# A minibinder for TsaE, substitution by substitution

The target is the tRNA threonylcarbamoyladenosine biosynthesis protein TsaE from the Parcubacteria group, possibly a single domain of it.

Target sequence: MKKVSKNKTETSKIAKIFIDRHLKQIKNRKEAVVVGLLGDLGVGKTTFTQAVAKHLGVSNRVSSPTFVVIKKYPIKFKGYKFFFHIDAYRLKNEKEILVLGWNEIITQPEHIIFIEWPENVKKVIPKSSKLIHISHIENKHRGFEFK

Starting binder, 94 residues: SYKKELKKETKGLSSKERRKKLAKATKEAYKKYEKYSKTDPEKRKKYLLLYYQAAQLYILDDSSSSSSSSSSGAPVVIHLPPGGSSLFQEALSQ

This is the structural model for those sequences.
Amino acid sequence: MKKVSKNKTETSKIAKIFIDRHLKQIKNRKEAVVVGLLGDLGVGKTTFTQAVAKHLGVSNRVSSPTFVVIKKYPIKFKGYKFFFHIDAYRLKNEKEILVLGWNEIITQPEHIIFIEWPENVKKVIPKSSKLIHISHIENKHRGFEFK
Amino acid sequence: SYKKELKKETKGLSSKERRKKLAKATKEAYKKYEKYSKTDPEKRKKYLLLYYQAAQLYILDDSSSSSSSSSSGAPVVIHLPPGGSSLFQEALSQ
Repeated sequence: MKKVSKNKTETSKIAKIFIDRHLKQIKNRKEAVVVGLLGDLGVGKTTFTQAVAKHLGVSNRVSSPTFVVIKKYPIKFKGYKFFFHIDAYRLKNEKEILVLGWNEIITQPEHIIFIEWPENVKKVIPKSSKLIHISHIENKHRGFEFK
Repeated sequence: SYKKELKKETKGLSSKERRKKLAKATKEAYKKYEKYSKTDPEKRKKYLLLYYQAAQLYILDDSSSSSSSSSSGAPVVIHLPPGGSSLFQEALSQ
């Protein structure tokens, strides 16, 4: 499925559609929802993640210094308890996310996890993960491909 | 180990107090790691290991999920210390 966004308002609408379609009530699932964000530096991965976070009820954003890799936010959304925003841009291999408790994070069905640059830790990304590829297109528009 | 002691010290606290103490322990260990990173290899290693042990407890803490507070818990924020993950991984292997 492909979507085009012309501005932040359209990106927010795409984020809401994604949430409604893919973030269903927890049932008997035994693992977290993991969403990987692909695309070039500066293409809008963080902007999309922030739009999702807003729709999930994240009300407080901390401006973080360099080297922040994980942000964990409490949420109350359809039985989910925590939203994780992970930026793997600076990670060199899977060991660097494993030492932070990745395996424990992904085994909790109450977790929603958005990870930028999942290719840097590819071997530990669950096969069930949703992948969103964001690309530049003409006129500063953005293409969203949901795989 | 430090992780075991920190977990024990925080077990009986309220969710808010536990989160605050874990955040403080994580932040202080990172500051000490930065302080000694170029000047004292033994303290660098020590505080790097303490940092990752506290960070694991902090990121895995479930305290805000049990709260009726609907809103504004500060996010848990975890920094990646330069060059440190291999030492921590080795120390954590059982």

In the starting complex, binder residues 76 to 80 run alongside target residues Phe67 to Lys72, joined by backbone hydrogen bonds. The binder's third and fourth helices meet a helical patch of the target that includes Glu96, Val99, Leu100 and Glu104. All structures and outcomes here are model predictions, and none comes from an experiment.

Every substitution is in the binder. Each mutant is built on the best design so far and compared with it.

## The strand and the helical patch

Problem. His79, in the binder's strand, rests against target Val68. What does H79V do?

Solution. It ranks worse. Valine touches target Pro65, Phe67 and Val68, but binder Gln56 loses its hydrogen bond to target Val99, and other contacts loosen. The branched side chain may seat the strand differently, at the expense of the neighboring helix.

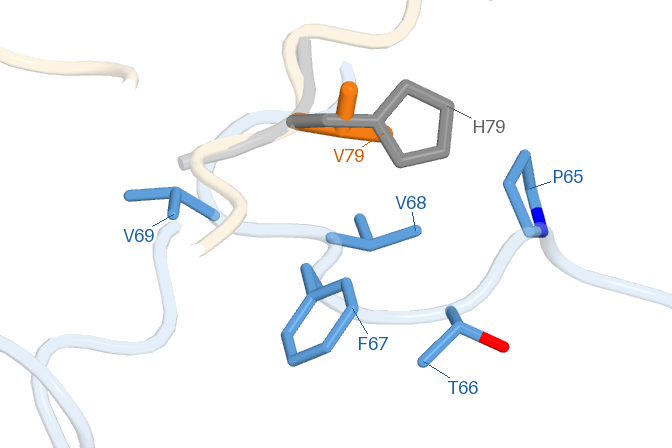
H79V beside target Pro65, Phe67 and Val68, with the old side chain gray, the new one orange and target residues blue. Throughout, dashed lines are the polar contacts of just the one model drawn; only those that persist from model to model count as bonds in the text.

Problem. Tyr52, on the third helix, lies against target Val99 and Leu100. How does Y52R fare?

Solution. The calculation disfavors it. Arginine keeps Val99 but loses Leu100. A flexible, charged side chain probably covers this nonpolar patch less well than the ring does.

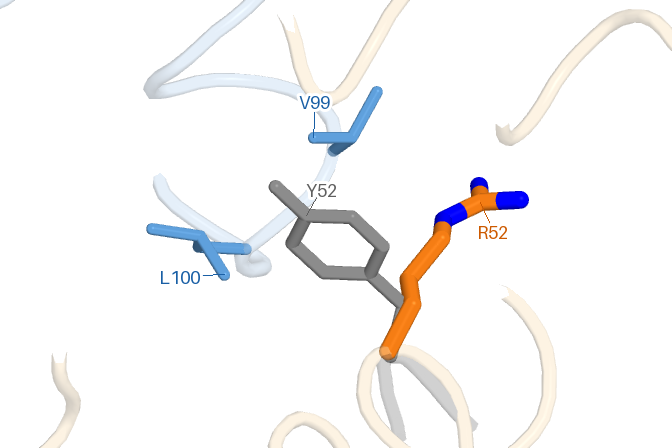
Y52R with target Val99 and Leu100.

Problem. Phe88, on the fourth helix, also contacts target Val99. What follows from F88W?

Solution. It is predicted to destabilize the complex. Tryptophan reaches target Leu100 and hydrogen-bonds to the Val99 backbone, while binder Gln56 loses its bond to that backbone and binder Tyr52 loses Leu100. The larger ring seems to displace its neighbors.

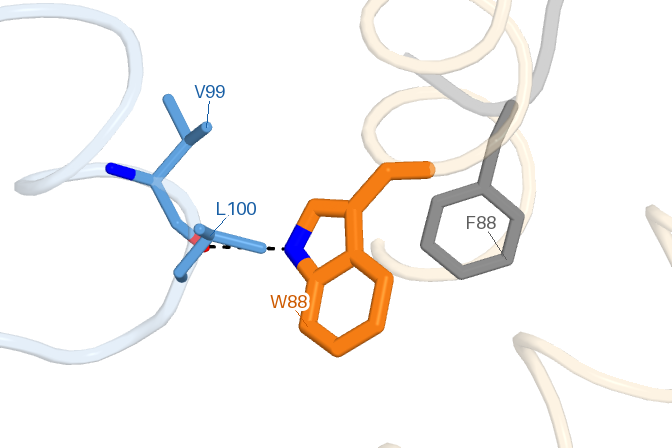
F88W near target Val99 and Leu100, with the old binder laid onto the new pose.

Problem. Leu80, just past the strand, bonds backbone to backbone with target Phe67 and touches Val69, Arg90 and Leu91. What about L80I?

Solution. It ranks about the same and is not kept. Isoleucine loses the backbone bond and settles against target Val69, Glu96 and Leu100, apparently trading one set of contacts for a comparable one.

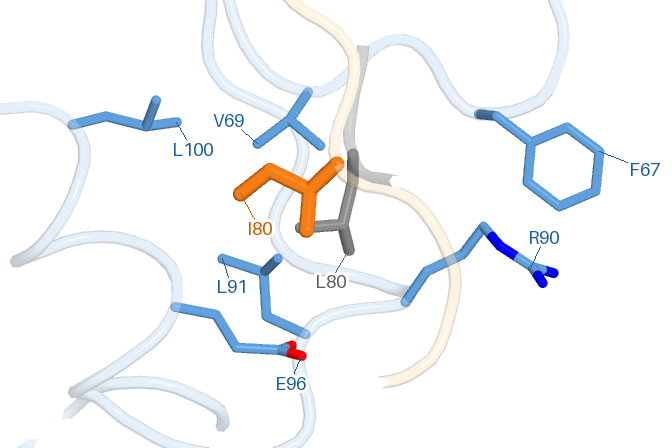
L80I among target Phe67, Val69, Arg90, Leu91, Glu96 and Leu100.

## The long loop and the third helix

Problem. Ser72, in the binder's long loop, only grazes target Ser59 and Asn60. Does S72Q matter?

Solution. The ranking hardly moves, so serine stays. Glutamine also brushes target Gly57 and Pro74, but probably too lightly to contribute.

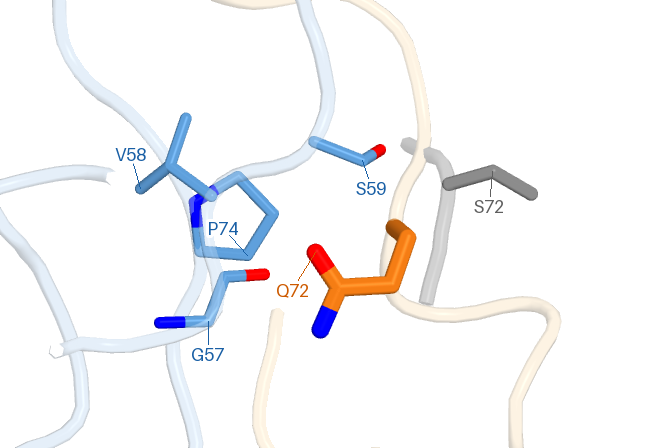
S72Q near target Gly57, Ser59 and Pro74.

Problem. Gln56, on the third helix, hydrogen-bonds to the backbone of target Val99 and leans on Leu100. What is the effect of Q56R?

Solution. It is predicted to stabilize the complex and becomes the best design so far. Arginine keeps both interactions, adds a hydrogen bond to the backbone of target Leu98, and forms a salt bridge with Glu104. Its long, positive side chain likely suits a spot where backbone carbonyls lie near an acid.

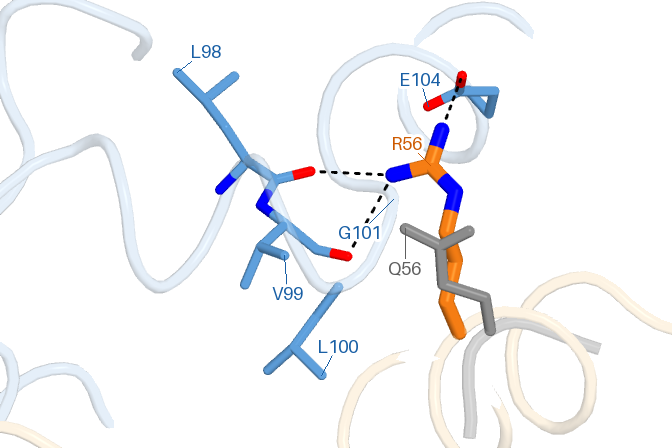
Q56R with target Leu98, Val99, Leu100 and Glu104.

Problem. On the same helix, Tyr52 contacts target Val99 and Leu100, Tyr58 skims Lys72, and Leu60 meets Gly101 and Glu104. How do Y52W, Y58R and L60F fare together?

Solution. The mutant ranks far worse. Trp52 keeps only Leu100, Arg58 finds no lasting partner, and Phe60 adds target Ile105. Binder Arg56 and Asp61 lose hydrogen bonds to target Leu98 and Lys72, respectively. Larger rings may disturb the helix's fit, though no single substitution can be blamed.

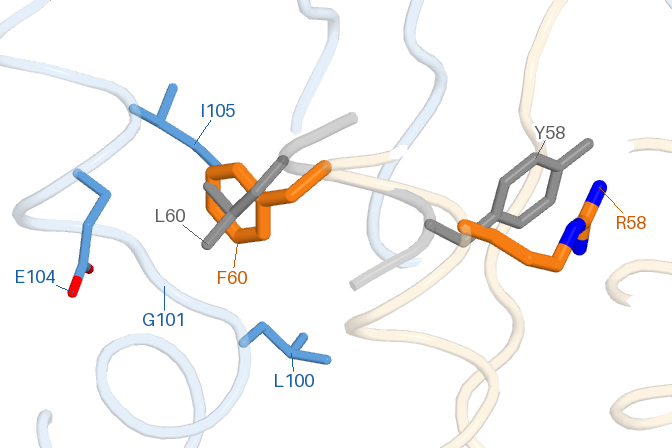
L60F and Y58R with target Leu100, Gly101, Glu104 and Ile105.

## The margins and the strand's end

Problem. Pro41 in the third helix and Ser93 in the fourth make no persistent target contact, and Gly73 in the loop grazes target Pro74. What comes of P41R, G73N and S93A?

Solution. The calculation favors this mutant, and all three substitutions are carried forward. None makes a new contact itself. Elsewhere, binder Tyr52 gains target Glu96, while binder Phe88 and Leu92 gain target Lys95. Steadier helices could be responsible, but the contacts do not show the cause or which substitution matters.

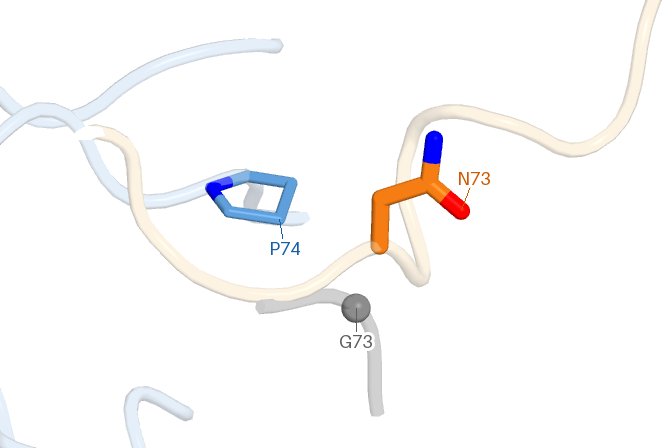
G73N beside target Pro74.

Problem. Loop residue Ser64 has no regular partner. His79 now hydrogen-bonds to target Thr66 and touches Val68, while Leu80 bonds to the Phe67 backbone and contacts Phe67, Arg90 and Leu91. What do S64A, H79A and L80I do?

Solution. The ranking is about level, and they are not adopted. Ala64 brushes target Phe82, Ala79 keeps Val68 but loses Thr66, and Ile80 retains the backbone bond while touching Val69 and Leu91. The preserved strand pairing may explain the tolerance.

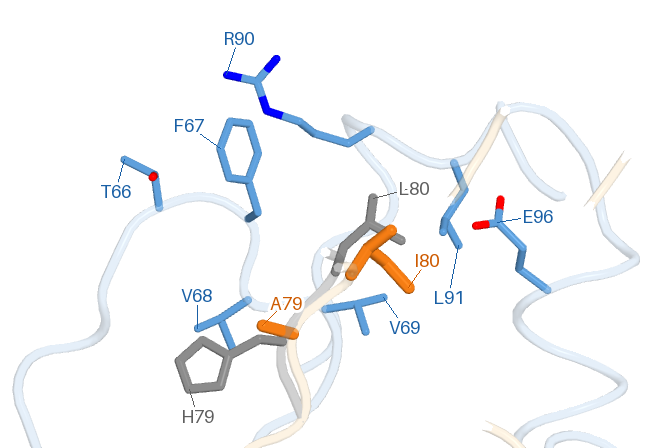
L80I and H79A with target Thr66, Phe67, Val68, Val69 and Leu91.

Problem. Ser65, also in the loop, has no stable contact with the target. What does S65G change?

Solution. The calculation is essentially indifferent, so serine remains. Glycine makes no lasting contact either, which probably explains the result, although binder Tyr52 picks up a hydrogen bond to target Glu96.

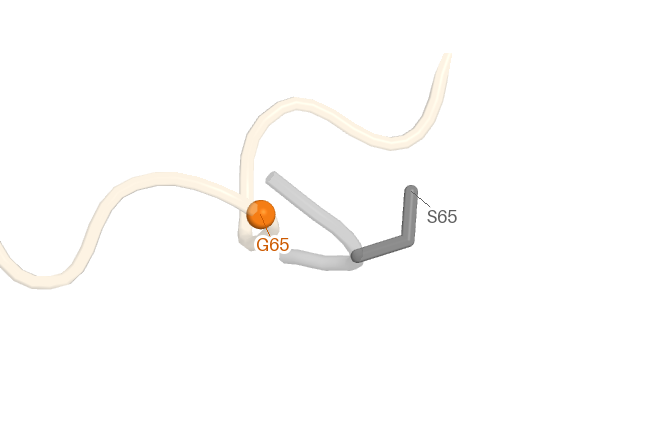
S65G, with no target residue close enough to be drawn.

Problem. Leu60 touches target Glu104, Asn73 skims Pro74, and Gln89 on the fourth helix hydrogen-bonds to Asn93 and Glu96. How do L60V, N73I and Q89L compare?

Solution. They rank about equally and are set aside. Val60 contacts target Gly101 and Glu104, Ile73 rests on Pro74, and Leu89 trades hydrogen bonds for packing against Asn93 and Lys95. Binder Phe88 and Leu92 lose that lysine, so gains and losses may cancel.

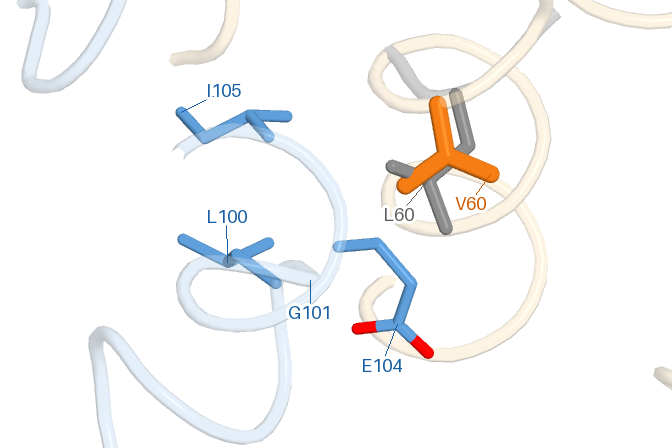
L60V with target Leu100, Gly101, Glu104 and Ile105.

Problem. His79 bonds to target Thr66 and lies against Val68. What does H79A do alone?

Solution. There is no appreciable change in rank, and histidine is retained. Alanine only brushes target Thr66 through Val69. The histidine's contacts therefore seem dispensable, suggesting that the earlier penalty came from valine's own shape.

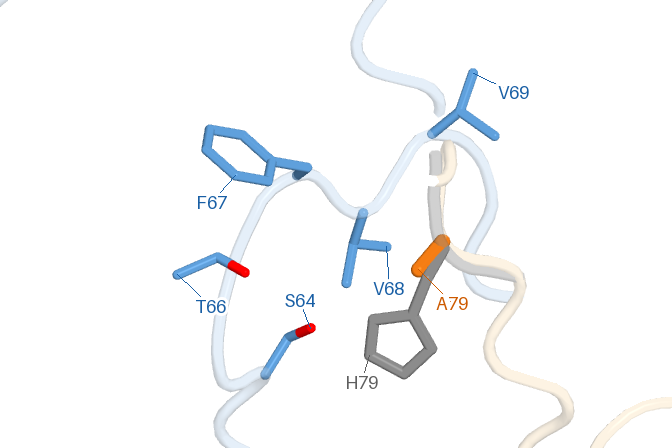
H79A beside target Thr66, Phe67, Val68 and Val69.

## The two helices and the paired strand

Problem. Ala55 on the third helix grazes target Leu100, Leu60 contacts Glu104, and Val76 in the strand pairs with and leans on Lys72. What happens with A55E, L60Y and V76I?

Solution. By the model, this mutant is far less likely to bind. Its placement is too uncertain for contacts to be read. A charge beside target Leu100 or a bulky ring at binder position 60 could be at fault, but neither is tested alone.

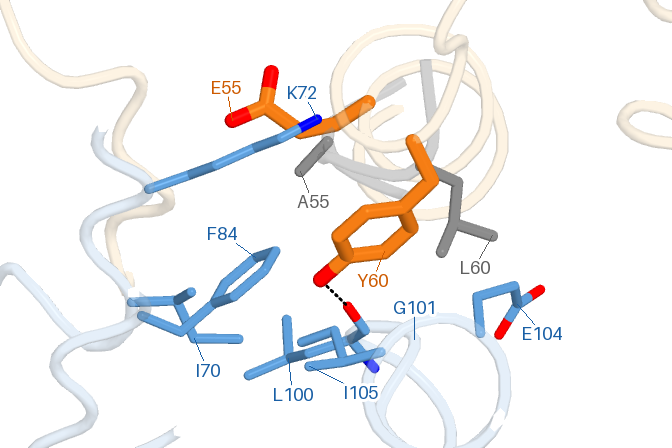
L60Y and A55E with target Ile70, Phe84, Leu100, Glu104 and Ile105.

Problem. Leu92, on the fourth helix, rests against target Lys95. How does L92R rank?

Solution. It ranks worse. Arginine holds no lasting contact, and binder Ser85 and Tyr52 both lose their interactions with target Glu96. Leucine can lie along the lysine's hydrocarbon stem, whereas a second positive charge is probably repelled.

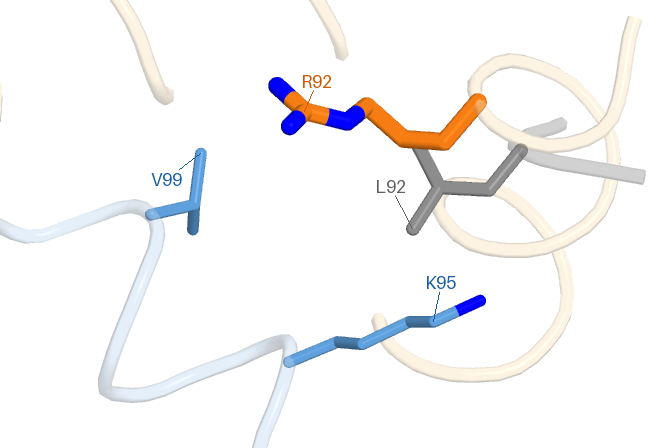
L92R near target Lys95 and Val99.

Problem. Arg56 bonds to target Leu98, Val99 and Glu104. Ile59 touches target Leu100 and Ile105, and Phe88 covers Lys95, Glu96 and Val99. What results from R56H, I59V and F88D?

Solution. The combination is computed to be unfavorable. His56 keeps the Val99 bond but loses the Leu98 bond and the salt bridge, Val59 loses Leu100, and Asp88 has no steady partner. Any of these losses could contribute.

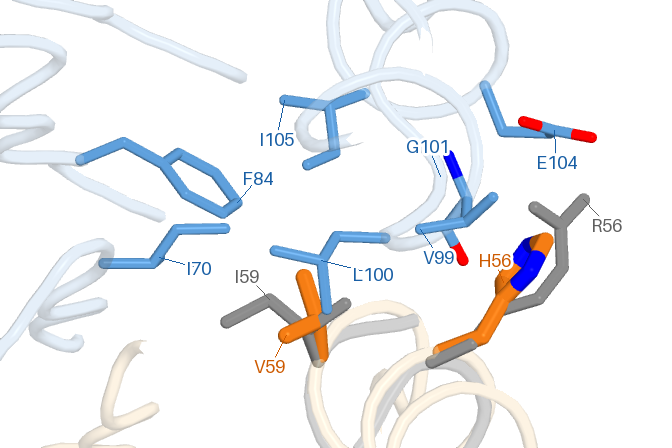
R56H and I59V with target Val99, Leu100, Glu104 and Ile105.

Problem. Pro75, just before the strand, touches target Val62 and Tyr73. Ile78 pairs with Val69 and Ile70 and packs against both and Leu100, while Leu80 pairs with Phe67 and contacts Arg90 and Leu91. What do P75L, I78D and L80F do?

Solution. They are predicted to destabilize the complex greatly. The binder shifts, and Leu75 takes over binder Val76's backbone pairing with target Lys72. Asp78 and Phe80 lose their pairing, though Phe80 touches target Val69, Leu91 and Glu96. An acid in the nonpolar seat of Ile78 is a plausible cause, but it is not isolated.

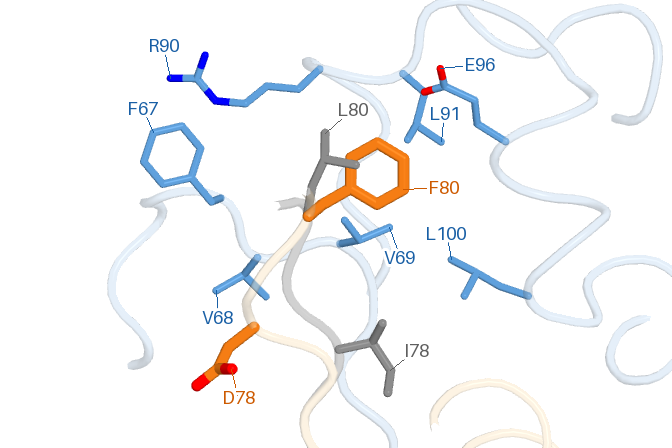
L80F and I78D with target Phe67, Val68, Val69, Leu91 and Leu100.

Problem. Tyr30, on the second helix, has no regular target contact. Arg56 bonds to target Leu98, Val99 and Glu104, and His79 meets Thr66 and Val68. What is the outcome of Y30E, R56S and H79A?

Solution. The calculation disfavors the mutant. Glu30 has no partner, Ser56 keeps only a contact with target Leu100, and Ala79 keeps Val68. Since H79A alone is neutral, losing the arginine's bonds is the likeliest reason, although Y30E could contribute.

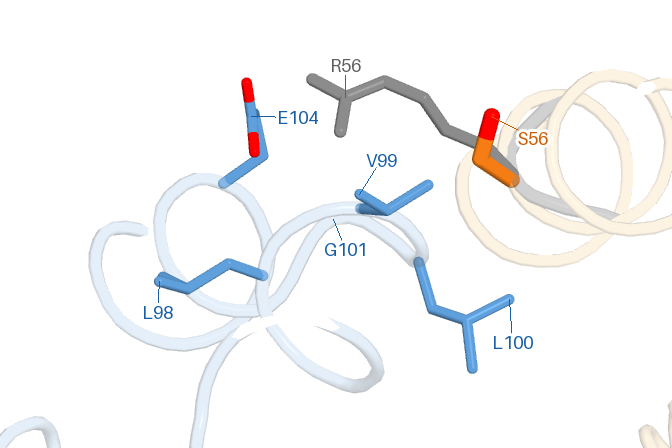
R56S with target Leu98, Val99, Leu100 and Glu104.

Problem. Leu60 lies against target Glu104. What does L60S do?

Solution. It is computed to be unfavorable. Serine scarcely reaches target Lys72 and Glu104, and binder Arg56 loses its hydrogen bonds to the Leu98 and Val99 backbone. A medium-sized nonpolar side chain here may brace the helix and keep the arginine in place.

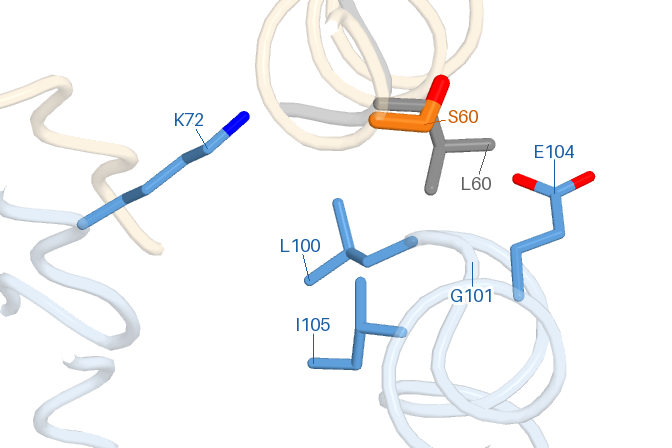
L60S with target Lys72, Leu100, Glu104 and Ile105.

## What the target wants

The best design overall carries P41R, Q56R, G73N and S93A. It ranks far better than the start, and its interface is predicted with confidence.

Final binder: SYKKELKKETKGLSSKERRKKLAKATKEAYKKYEKYSKTDREKRKKYLLLYYQAARLYILDDSSSSSSSSSSNAPVVIHLPPGGSSLFQEALAQ

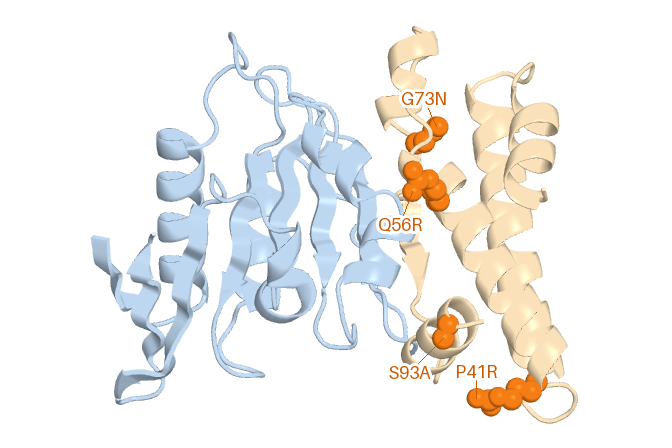
The whole final complex, with the target pale blue, the binder pale orange and side chains that differ from the start as orange spheres.

The predictions favor a binder whose residues 76 to 80 pair with the target's Phe67 to Lys72 stretch. Ile78 supplies nonpolar packing against target Val69, Ile70 and Leu100. Binder position 80 accepts leucine or isoleucine, and position 79 accepts histidine or alanine but fares worse with valine.

On the helices, the clearest preference is for arginine at binder position 56, reaching the backbone of target Leu98 and Val99 and the charge of Glu104. Around it, the model favors Tyr52 and Phe88 over target Val99, Leu92 against target Lys95, and a medium aliphatic residue at position 60. The substitutions tried at loop positions 64, 65 and 72 make little difference.

The predictions argue against arginine at binder positions 52 and 92, tryptophan at 88 and serine at 60. Aromatic rings at 60 and acids at 55, 78 or 88 also look risky, although these appear only alongside other substitutions.